Tuning a nanobody against ribonuclease VapC

The surface this nanobody covers on ribonuclease VapC, from Actinomycetes, is mostly helical, with small hydrophobic side chains, aromatic rings and a few polar groups, plus some adjoining loops. Everything said here about binding comes from computed structures and outcomes, with nothing measured.

Target sequence: MIVVDTGPLVAAALSGDTNHNRCVELFTSLHLNAEQLIVPAFVVTEVCFLLEREGGPKLEAGFVRSLAVGDFVVAQADAAALDRIAELISKYADLPLGLVDASVVALAEQLGVQEIATLDRRHFSVVRPHHVNAFTLLP

Starting nanobody: QVQLQESGGGLVQPGGSLRLSCAASGDTSKIIVMGWYRQSPGKQRELVATILNFGMTNHVYSVKGRFTISRENAKNAWYLQMNSLKPEDTGVYYCHAKYGRRGESWGQGTQVTVSS

Predicted structure:
């Protein structure tokens, strides 16, 4: 089980992205190994915003369709996760962490997940989750 | 269940071309990864090329510029175009589909022989 951040999703969807091939290979490998790919609902919204802006509504709709197919599992933040998200935003205000990154952390904690798919190694190397010593970052 | 049927293999001279076809049937709406593998004599099956459903993105793992993978959604089919074939490309080629989290299907395999 792996929690997926915005960066790899956008990179895999945009053929001109510098990290496109790395992220396509990552998701292909994860699927072939029967890994469950969890996408926080806040990440879905951010991906949709970026894809609409950078690639247009057709690309955005294609991403939403892939969620319906089951390429990724969308996770909602419950009240406990939202409380933890608020705590994380406050704790890492100087970074800053922000809502979307905090949701990745909080849902990873709630699900007992150590592996994060992200291109933002700075944020996720600094953050100390409460369930493991450090995240394992992919790719 | 997803069922896969391959076609297009055969004997070809070095420098020649072949086009392999994979037709999918059954519950094809949940296919996440489509691909081609090959197995050379005495070797393990190796990944050749994939299409990731997310973003409809093609990826070729071997010999850049010689092989191209493509998908035809209306027919639930994908293809491997193999150009400039070399003796080292000889083997059994299998189409493969990954669907849902743990579902996968393999074709029966089609022989590709590149020989003078």
């Amino acid at each position: 089980m792996i929690v997926v951040d915005t960066g790899p999703l956008v990179a895999a969807a945009l053929s001109g992205d510098t990290n496109h091939n790395r992220c396509v290979e990552l998701f292909t490998s994860l699927h072939l190994n029967a890994e469950q790919l969890i996408v926080p609902a806040f990440v879905v919204t951010e991906v949709c915003f970026l894809l609409e802006r950078e690639g247009g509504p057709k690309l955005e709709a294609g991403f939403v369709r892939s969620l319906a197919v089951g390429d990724f599992v969308v996770a909602q933040a419950d009240a406990a996760a939202l409380d933890r998200i608020a705590e994380l935003i406050s704790k890492y205000a100087d970074l800053p962490l922000g809502l979307v990154d905090a949701s990745v952390v909080a849902l990873a904690e709630q699900l007992g997940v150590q592996e994060i798919a992200t291109l933002d190694r700075r944020h996720f190397s600094v953050v100390r989750p409460h369930h493991v010593n450090a995240f394992t970052l992919l790719p | 269940q997803v069922q896969l049927q391959e076609s297009g293999g055969g004997l070809v001279q070095p420098g020649g071309s072949l086009r392999l076809s994979c037709a999918a049937s059954g519950d094809t709406s949940k296919i996440i990864v489509m691909g081609w593998y090959r197995q050379s004599p005495g070797k393990q099956r190796e990944l050749v090329a994939t299409i990731l459903n997310f973003g409809m993105t093609n990826h070729v793992y071997s010999v850049k510029g010689r092989f191209t993978i493509s998908r035809e959604n209306a027919k639930n089919a994908w293809y491997l175009q193999m150009n400039s074939l070399k003796p080292e490309d000889t083997g059994v080629y299998y189409c493969h589909a990954k669907y849902g989290r743990r579902g996968e299907s393999w074709g029966q395999g089609t022989q590709v022989t590149v020989s003078s």

Numbering runs sequentially along each chain, without an antibody scheme. Every swap is in the binder, and each variant is built on and compared with the reference, meaning the best design so far.

A quick pass on Thr57→Arg with Lys98→Leu predicts much weaker binding. In the reference, CDR2's Thr57 lies against target His20 and CDR3's Lys98 against target Leu32. Leucine looks like a natural partner for Leu32, while arginine adds bulk and charge. The variant cannot be placed reliably on the target, however, so neither swap can be singled out.

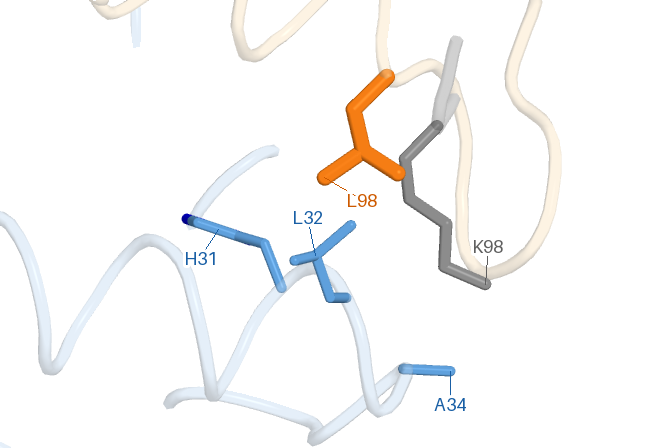
Lys98→Leu near target His31, Leu32 and Ala34, with the old side chain gray, the new one orange and target residues blue. Throughout, dashed lines are the polar contacts of just the one model drawn; only those that persist from model to model count as bonds in the text.

Phe54→Leu with Arg101→Gly is likely, relative to the reference, to weaken binding. Phe54 in CDR2 nestles among target Leu9, Ala12, Ala13, Phe27, Phe63, Ser66 and Phe72, and makes a backbone hydrogen bond with Asp71. The smaller leucine reaches only Gly62 and Phe63. In CDR3, Gly101 gives up arginine's contact with target Gln36 and just brushes Ala34. Binder Met56 picks up target Ala12 and Val24, apparently too little to compensate.

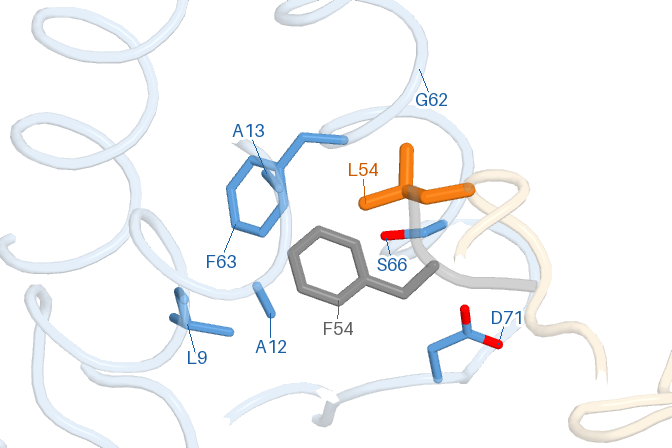
Phe54→Leu among target Leu9, Ala12, Ala13, Gly62, Phe63, Ser66 and Asp71.

Our calculations indicate that Ile32→Leu with Phe54→Leu strongly disfavors complex formation. Ile32 in CDR1 rests on target His31 and Asp71, and leucine moves its branch point one carbon outward. No dependable pose emerges. Leu54 still allowed one in the previous variant, which casts some suspicion on Leu32.

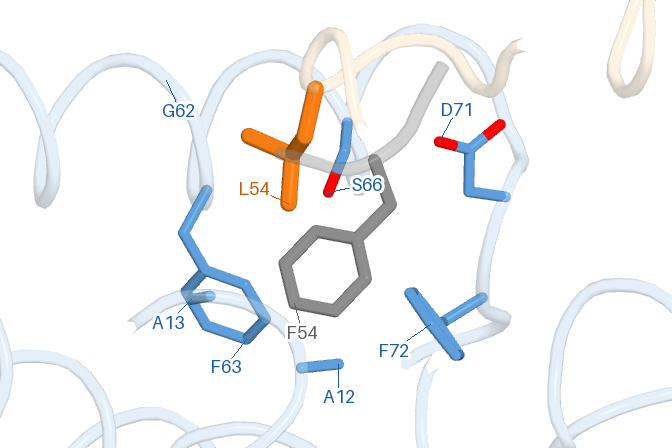
Phe54→Leu with target Ala12, Ala13, Phe63, Asp71 and Phe72.

Applied to this binder, Ile31→Val with Ile32→Leu is predicted to be very detrimental. The shorter Val31 loses a faint contact with target Val69, and binder Leu32 keeps target Asp71 but lets go of His31. Binder Phe54 also loses target Phe27 and its backbone hydrogen bond with Asp71, suggesting that small shape changes in CDR1 can unsettle CDR2.

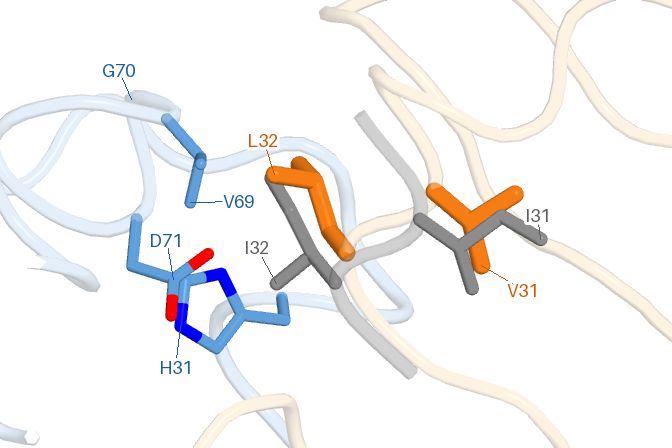
Ile31→Val and Ile32→Leu beside target His31, Val69, Gly70 and Asp71.

With Leu52→Phe and Arg102→His, predicted affinity falls sharply. Leu52 in CDR2 sits against Val24 and Phe27 on a target helix, whereas Arg102 in CDR3 only grazes target Ala34. A rigid ring may be too bulky against that helix, but the variant has no trustworthy pose in which to check this.

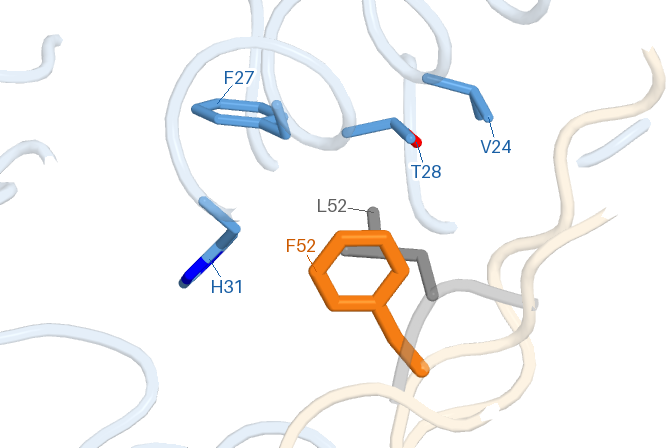
Leu52→Phe facing target Val24, Phe27, Thr28 and His31.

On a quick computational pass, Val33→Leu with Asn53→His seems to hurt binding. In CDR1, Leu33 keeps valine's contact with target Leu32 but trades His31 for Thr28. In CDR2, Asn53 rests on target Asp71 and hydrogen-bonds to it, while histidine lies against Ser66 and Val69 instead. A small amide is a good partner for a carboxylate, so losing that pairing is a plausible cost.

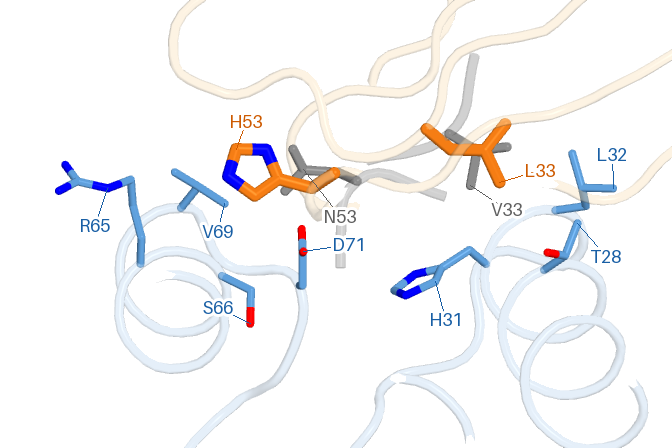
Val33→Leu and Asn53→His with target Thr28, His31, Leu32, Ser66, Val69 and Asp71.

Ser29→Asn with Asn53→Trp is likely to bind far less well than the reference. Ser29 in CDR1 has only a glancing contact with target Val69. Tryptophan replaces the partner of target Asp71 with a large double ring, and the prediction settles on no convincing complex. As with histidine, a ring may be a poor substitute for the compact amide.

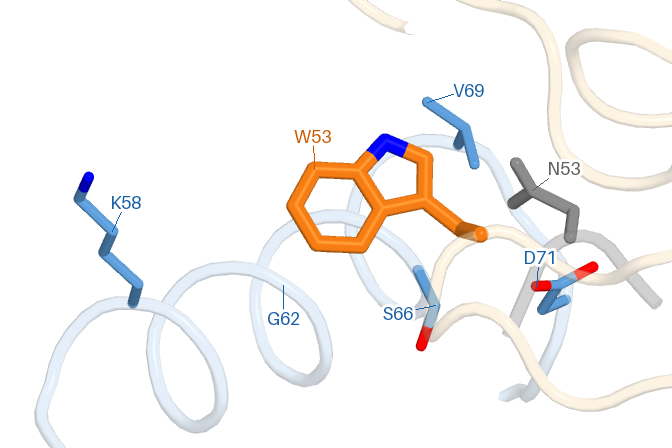
Asn53→Trp near target Gly62, Ser66, Val69 and Asp71.

The calculations indicate that Lys30→Arg with Asn58→Ser favors complex formation. Position 30 in CDR1 stays positive and only skims target Val69 either way, and position 58 in CDR2 has no lasting target contact before or after. Binder Arg101 even loses target Gln36, so the contacts do not explain the gain. Both swaps are kept, and this variant becomes the reference.

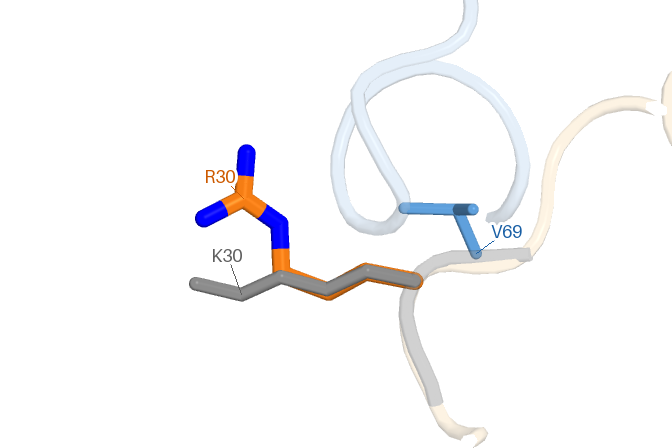
Lys30→Arg next to target Val69.

Applied to this reference, Ile32→Pro with Phe54→Met is predicted to be beneficial. Pro32 keeps target His31 and drops Asp71. Met54 retains only target Phe63 from the aromatic ring's broad set of neighbors, and the backbone hydrogen bond with Asp71 goes too. Binder Leu52 moves from target Val24 to Thr28, and Met56 gains Ala12 and Val24. Binder Thr57 loses its hold on Val24, and His59 loses a hydrogen bond to target Glu25.

Since Met56 made the same gains alongside Leu54, they cannot be the whole explanation. Proline may steady CDR1 while flexible methionine lets CDR2 settle, but the two effects cannot be separated. Both swaps carry forward into the new reference, where Arg30 also hydrogen-bonds to the backbone of target Val69.

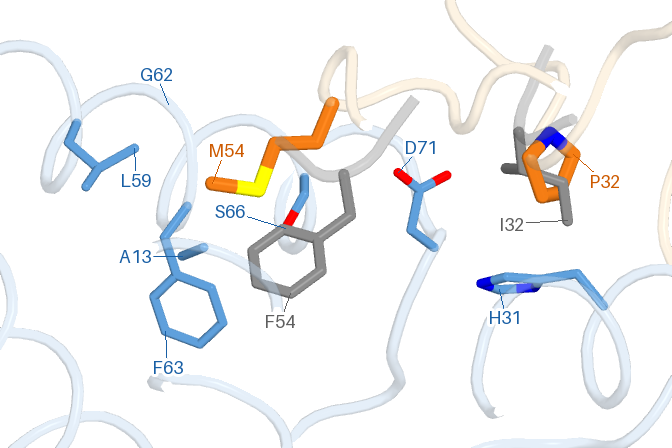
Ile32→Pro and Phe54→Met with target Ala13, His31, Leu59, Phe63 and Asp71.

When Leu52→Phe and Lys98→Leu modify the binder, its computed affinity drops steeply. Leu52 now rests on target Phe27 and Thr28, and Lys98 still lies along target Leu32. The variant has no reliable pose. Each swap has appeared before with a different partner and the same result, so both are suspect, though neither is isolated.

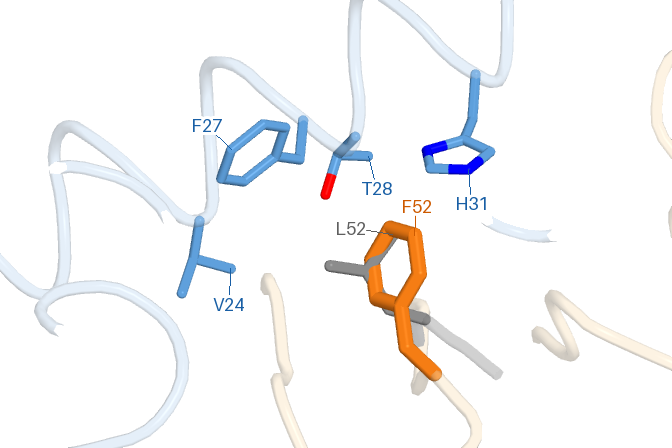
Leu52→Phe against target Val24, Phe27, Thr28 and His31.

A quick pass on Leu52→Glu with Thr57→Ser points to a large predicted loss of binding. Thr57 by now only brushes target Val24, so removing its methyl group looks mild. Glutamate brings a charge to the spot where leucine covers target Phe27 and Thr28, and burying it would probably be costly. That remains an inference, as no credible complex is found.

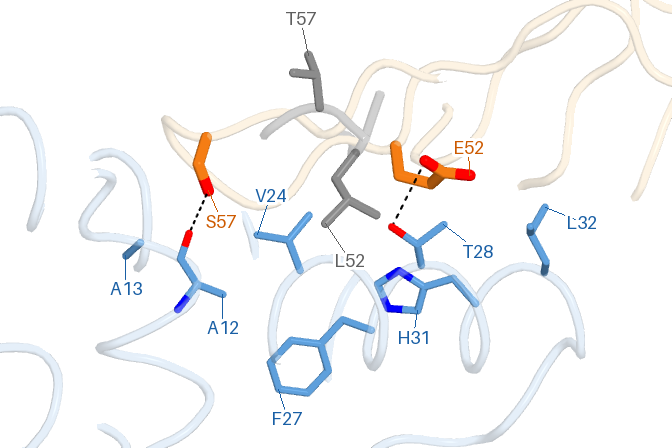
Leu52→Glu and Thr57→Ser with target Ala12, Val24, Phe27 and Thr28.

Pro32→Arg with Thr50→Lys is likely to be highly detrimental relative to the reference. Pro32 sits on target His31, and Thr50 in CDR2 on target Thr28, both compact side chains against the same helix. Two long, charged replacements may be hard to accommodate there, and the model cannot position the variant with any certainty.

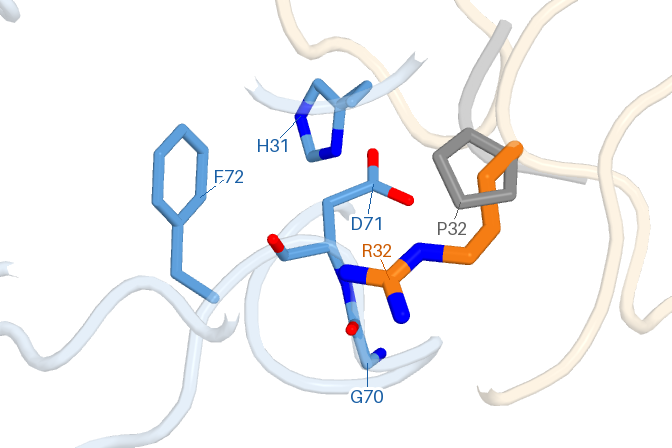
Pro32→Arg near target His31, Gly70, Asp71 and Phe72, with the variant overlaid on the reference's pose.

Our calculations have Arg30→Lys with Leu52→Thr strongly disfavoring the complex. Arg30 lies against target Val69 and hydrogen-bonds to its backbone, while lysine keeps the charge but hardly reaches it. Thr52 loses target Phe27 and makes only light contact with Thr28 and His31. Threonine is probably too short and polar to cover the helix as leucine does, though both sites lose contact.

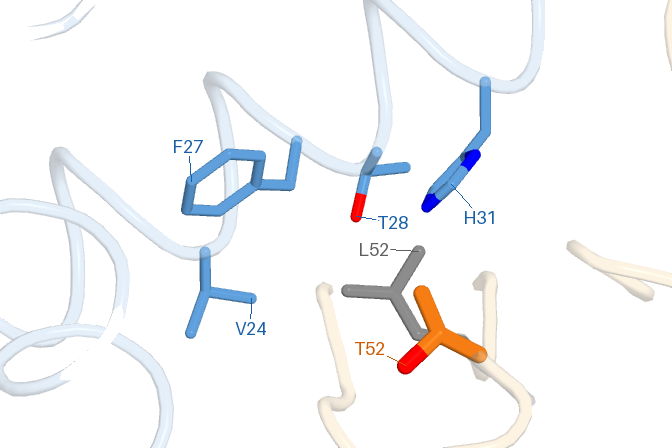
Leu52→Thr opposite target Val24, Phe27, Thr28 and His31.

In this binder, Met54→Ser with Gly100→Leu is predicted to do substantial harm. Serine leaves target Phe63 and merely grazes Asp71, and binder Leu52 loses target Phe27. In CDR3, Leu100 adds only faint contacts with target Gly70 and Asp71 to glycine's faint one with Ala34. The likely cost is lost hydrophobic contact around the two target phenylalanines.

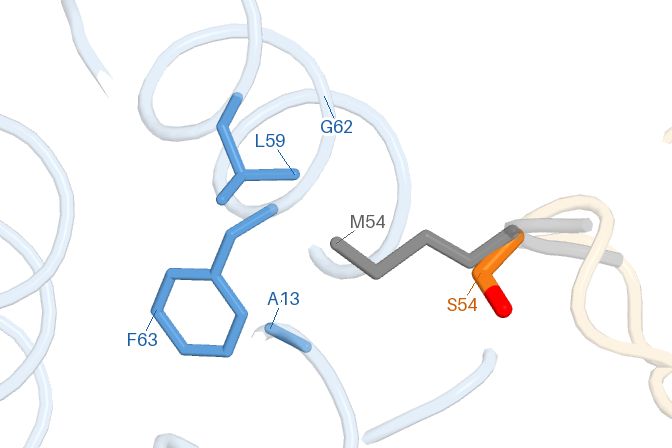
Met54→Ser with target Ala13, Leu59, Gly62 and Phe63.

With Arg30→Trp and Gly100→Glu in place, modelled affinity falls a long way. Tryptophan loses the hydrogen bond to the backbone of target Val69 and scarcely meets that residue despite its size. Glu100 brings a negative charge near target Ala34 and Gly70, touching them only lightly, and neither offers a countercharge. Either swap could be responsible.

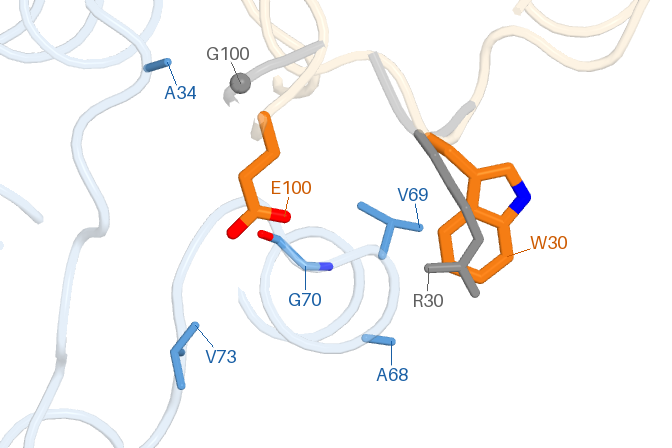
Arg30→Trp and Gly100→Glu beside target Ala34, Ala68, Val69 and Gly70.

At a quick pass, Arg30→Leu with Ser58→Ala seems to hurt predicted binding. Leucine cannot donate a side-chain hydrogen bond and lies against target Arg65 instead of Val69, while Ala58 loses serine's slight contact with target Glu25. The whole pose shifts. Binder Pro32 gains target Asp71, Val33 gains Thr28, and Leu52 moves from Thr28 back to Val24, but binder Asn53 loses Asp71 altogether. The new packing apparently does not repay the lost hydrogen bonds.

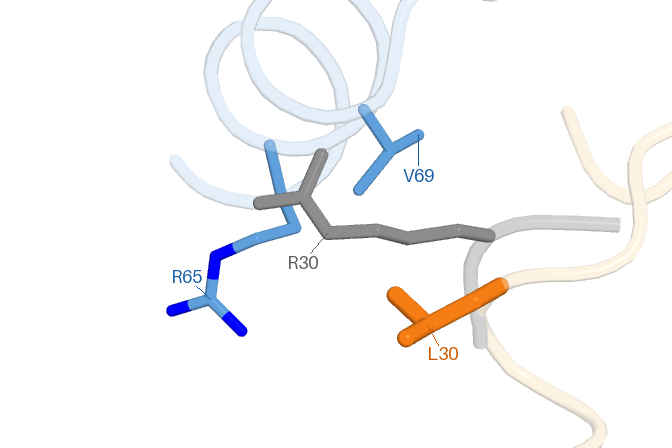
Arg30→Leu with target Arg65 and Val69, with the old binder overlaid on the new pose.

Leu52→Tyr with Ser58→Gly is likely to bind much more weakly than the reference. Tyrosine puts a ring and a hydroxyl where leucine meets target Phe27 and Thr28, and glycine removes the side chain that skims target Glu25 and may loosen the backbone. There is no dependable pose to inspect, but the result echoes both variants with Phe52.

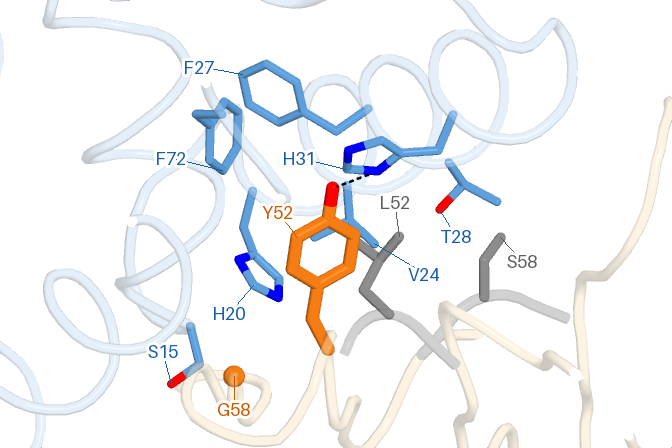
Leu52→Tyr and Ser58→Gly with target His20, Val24, Phe27, Thr28 and His31.

The best design overall carries Lys30→Arg, Ile32→Pro, Phe54→Met and Asn58→Ser. It is predicted to bind far better than the starting nanobody, and its interface is modelled with confidence.

Final nanobody: QVQLQESGGGLVQPGGSLRLSCAASGDTSRIPVMGWYRQSPGKQRELVATILNMGMTSHVYSVKGRFTISRENAKNAWYLQMNSLKPEDTGVYYCHAKYGRRGESWGQGTQVTVSS

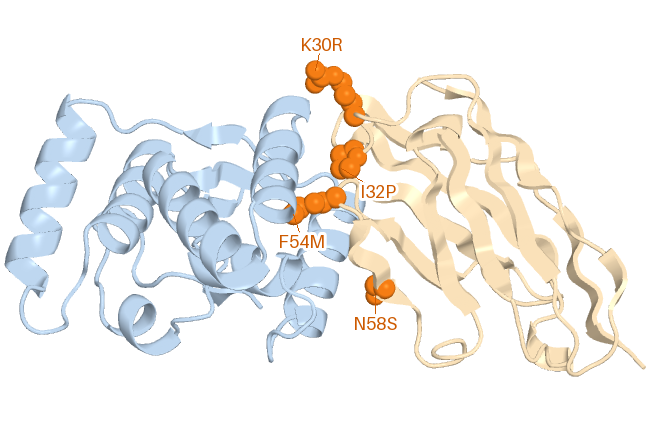
The whole final complex, with the target pale blue, the binder pale orange and side chains that differ from the start as orange spheres.

The predictions favor a binder that covers the target helix from Val24 to Leu32 with modestly sized, mostly nonpolar side chains. Binder Leu52 sits on target Phe27 and Thr28, Thr50 on Thr28, Pro32 on His31, and Val33 on His31 and Leu32, with Lys98 also lying along Leu32. Nearby, flexible hydrophobic side chains are favored, with binder Met54 on target Phe63 and Met56 on Ala12 and Val24. The favored polar anchors are binder Asn53, paired with target Asp71, and Arg30, reaching the backbone of target Val69. Binder Arg101 adds contact with target Ala34.

Because swaps always came in pairs, the cautions are tendencies. Every variant replacing binder Leu52, whether with an aromatic, acidic or small polar residue, is predicted to be much worse. The predictions also argue against rings at 53, leucine or arginine at 32, leucine or serine at 54, leucine at 98, leucine or glutamate in place of Gly100, and giving up Arg30. They do not simply reward more contact, since the favored design has Met54 touching much less of the target than Phe54 did.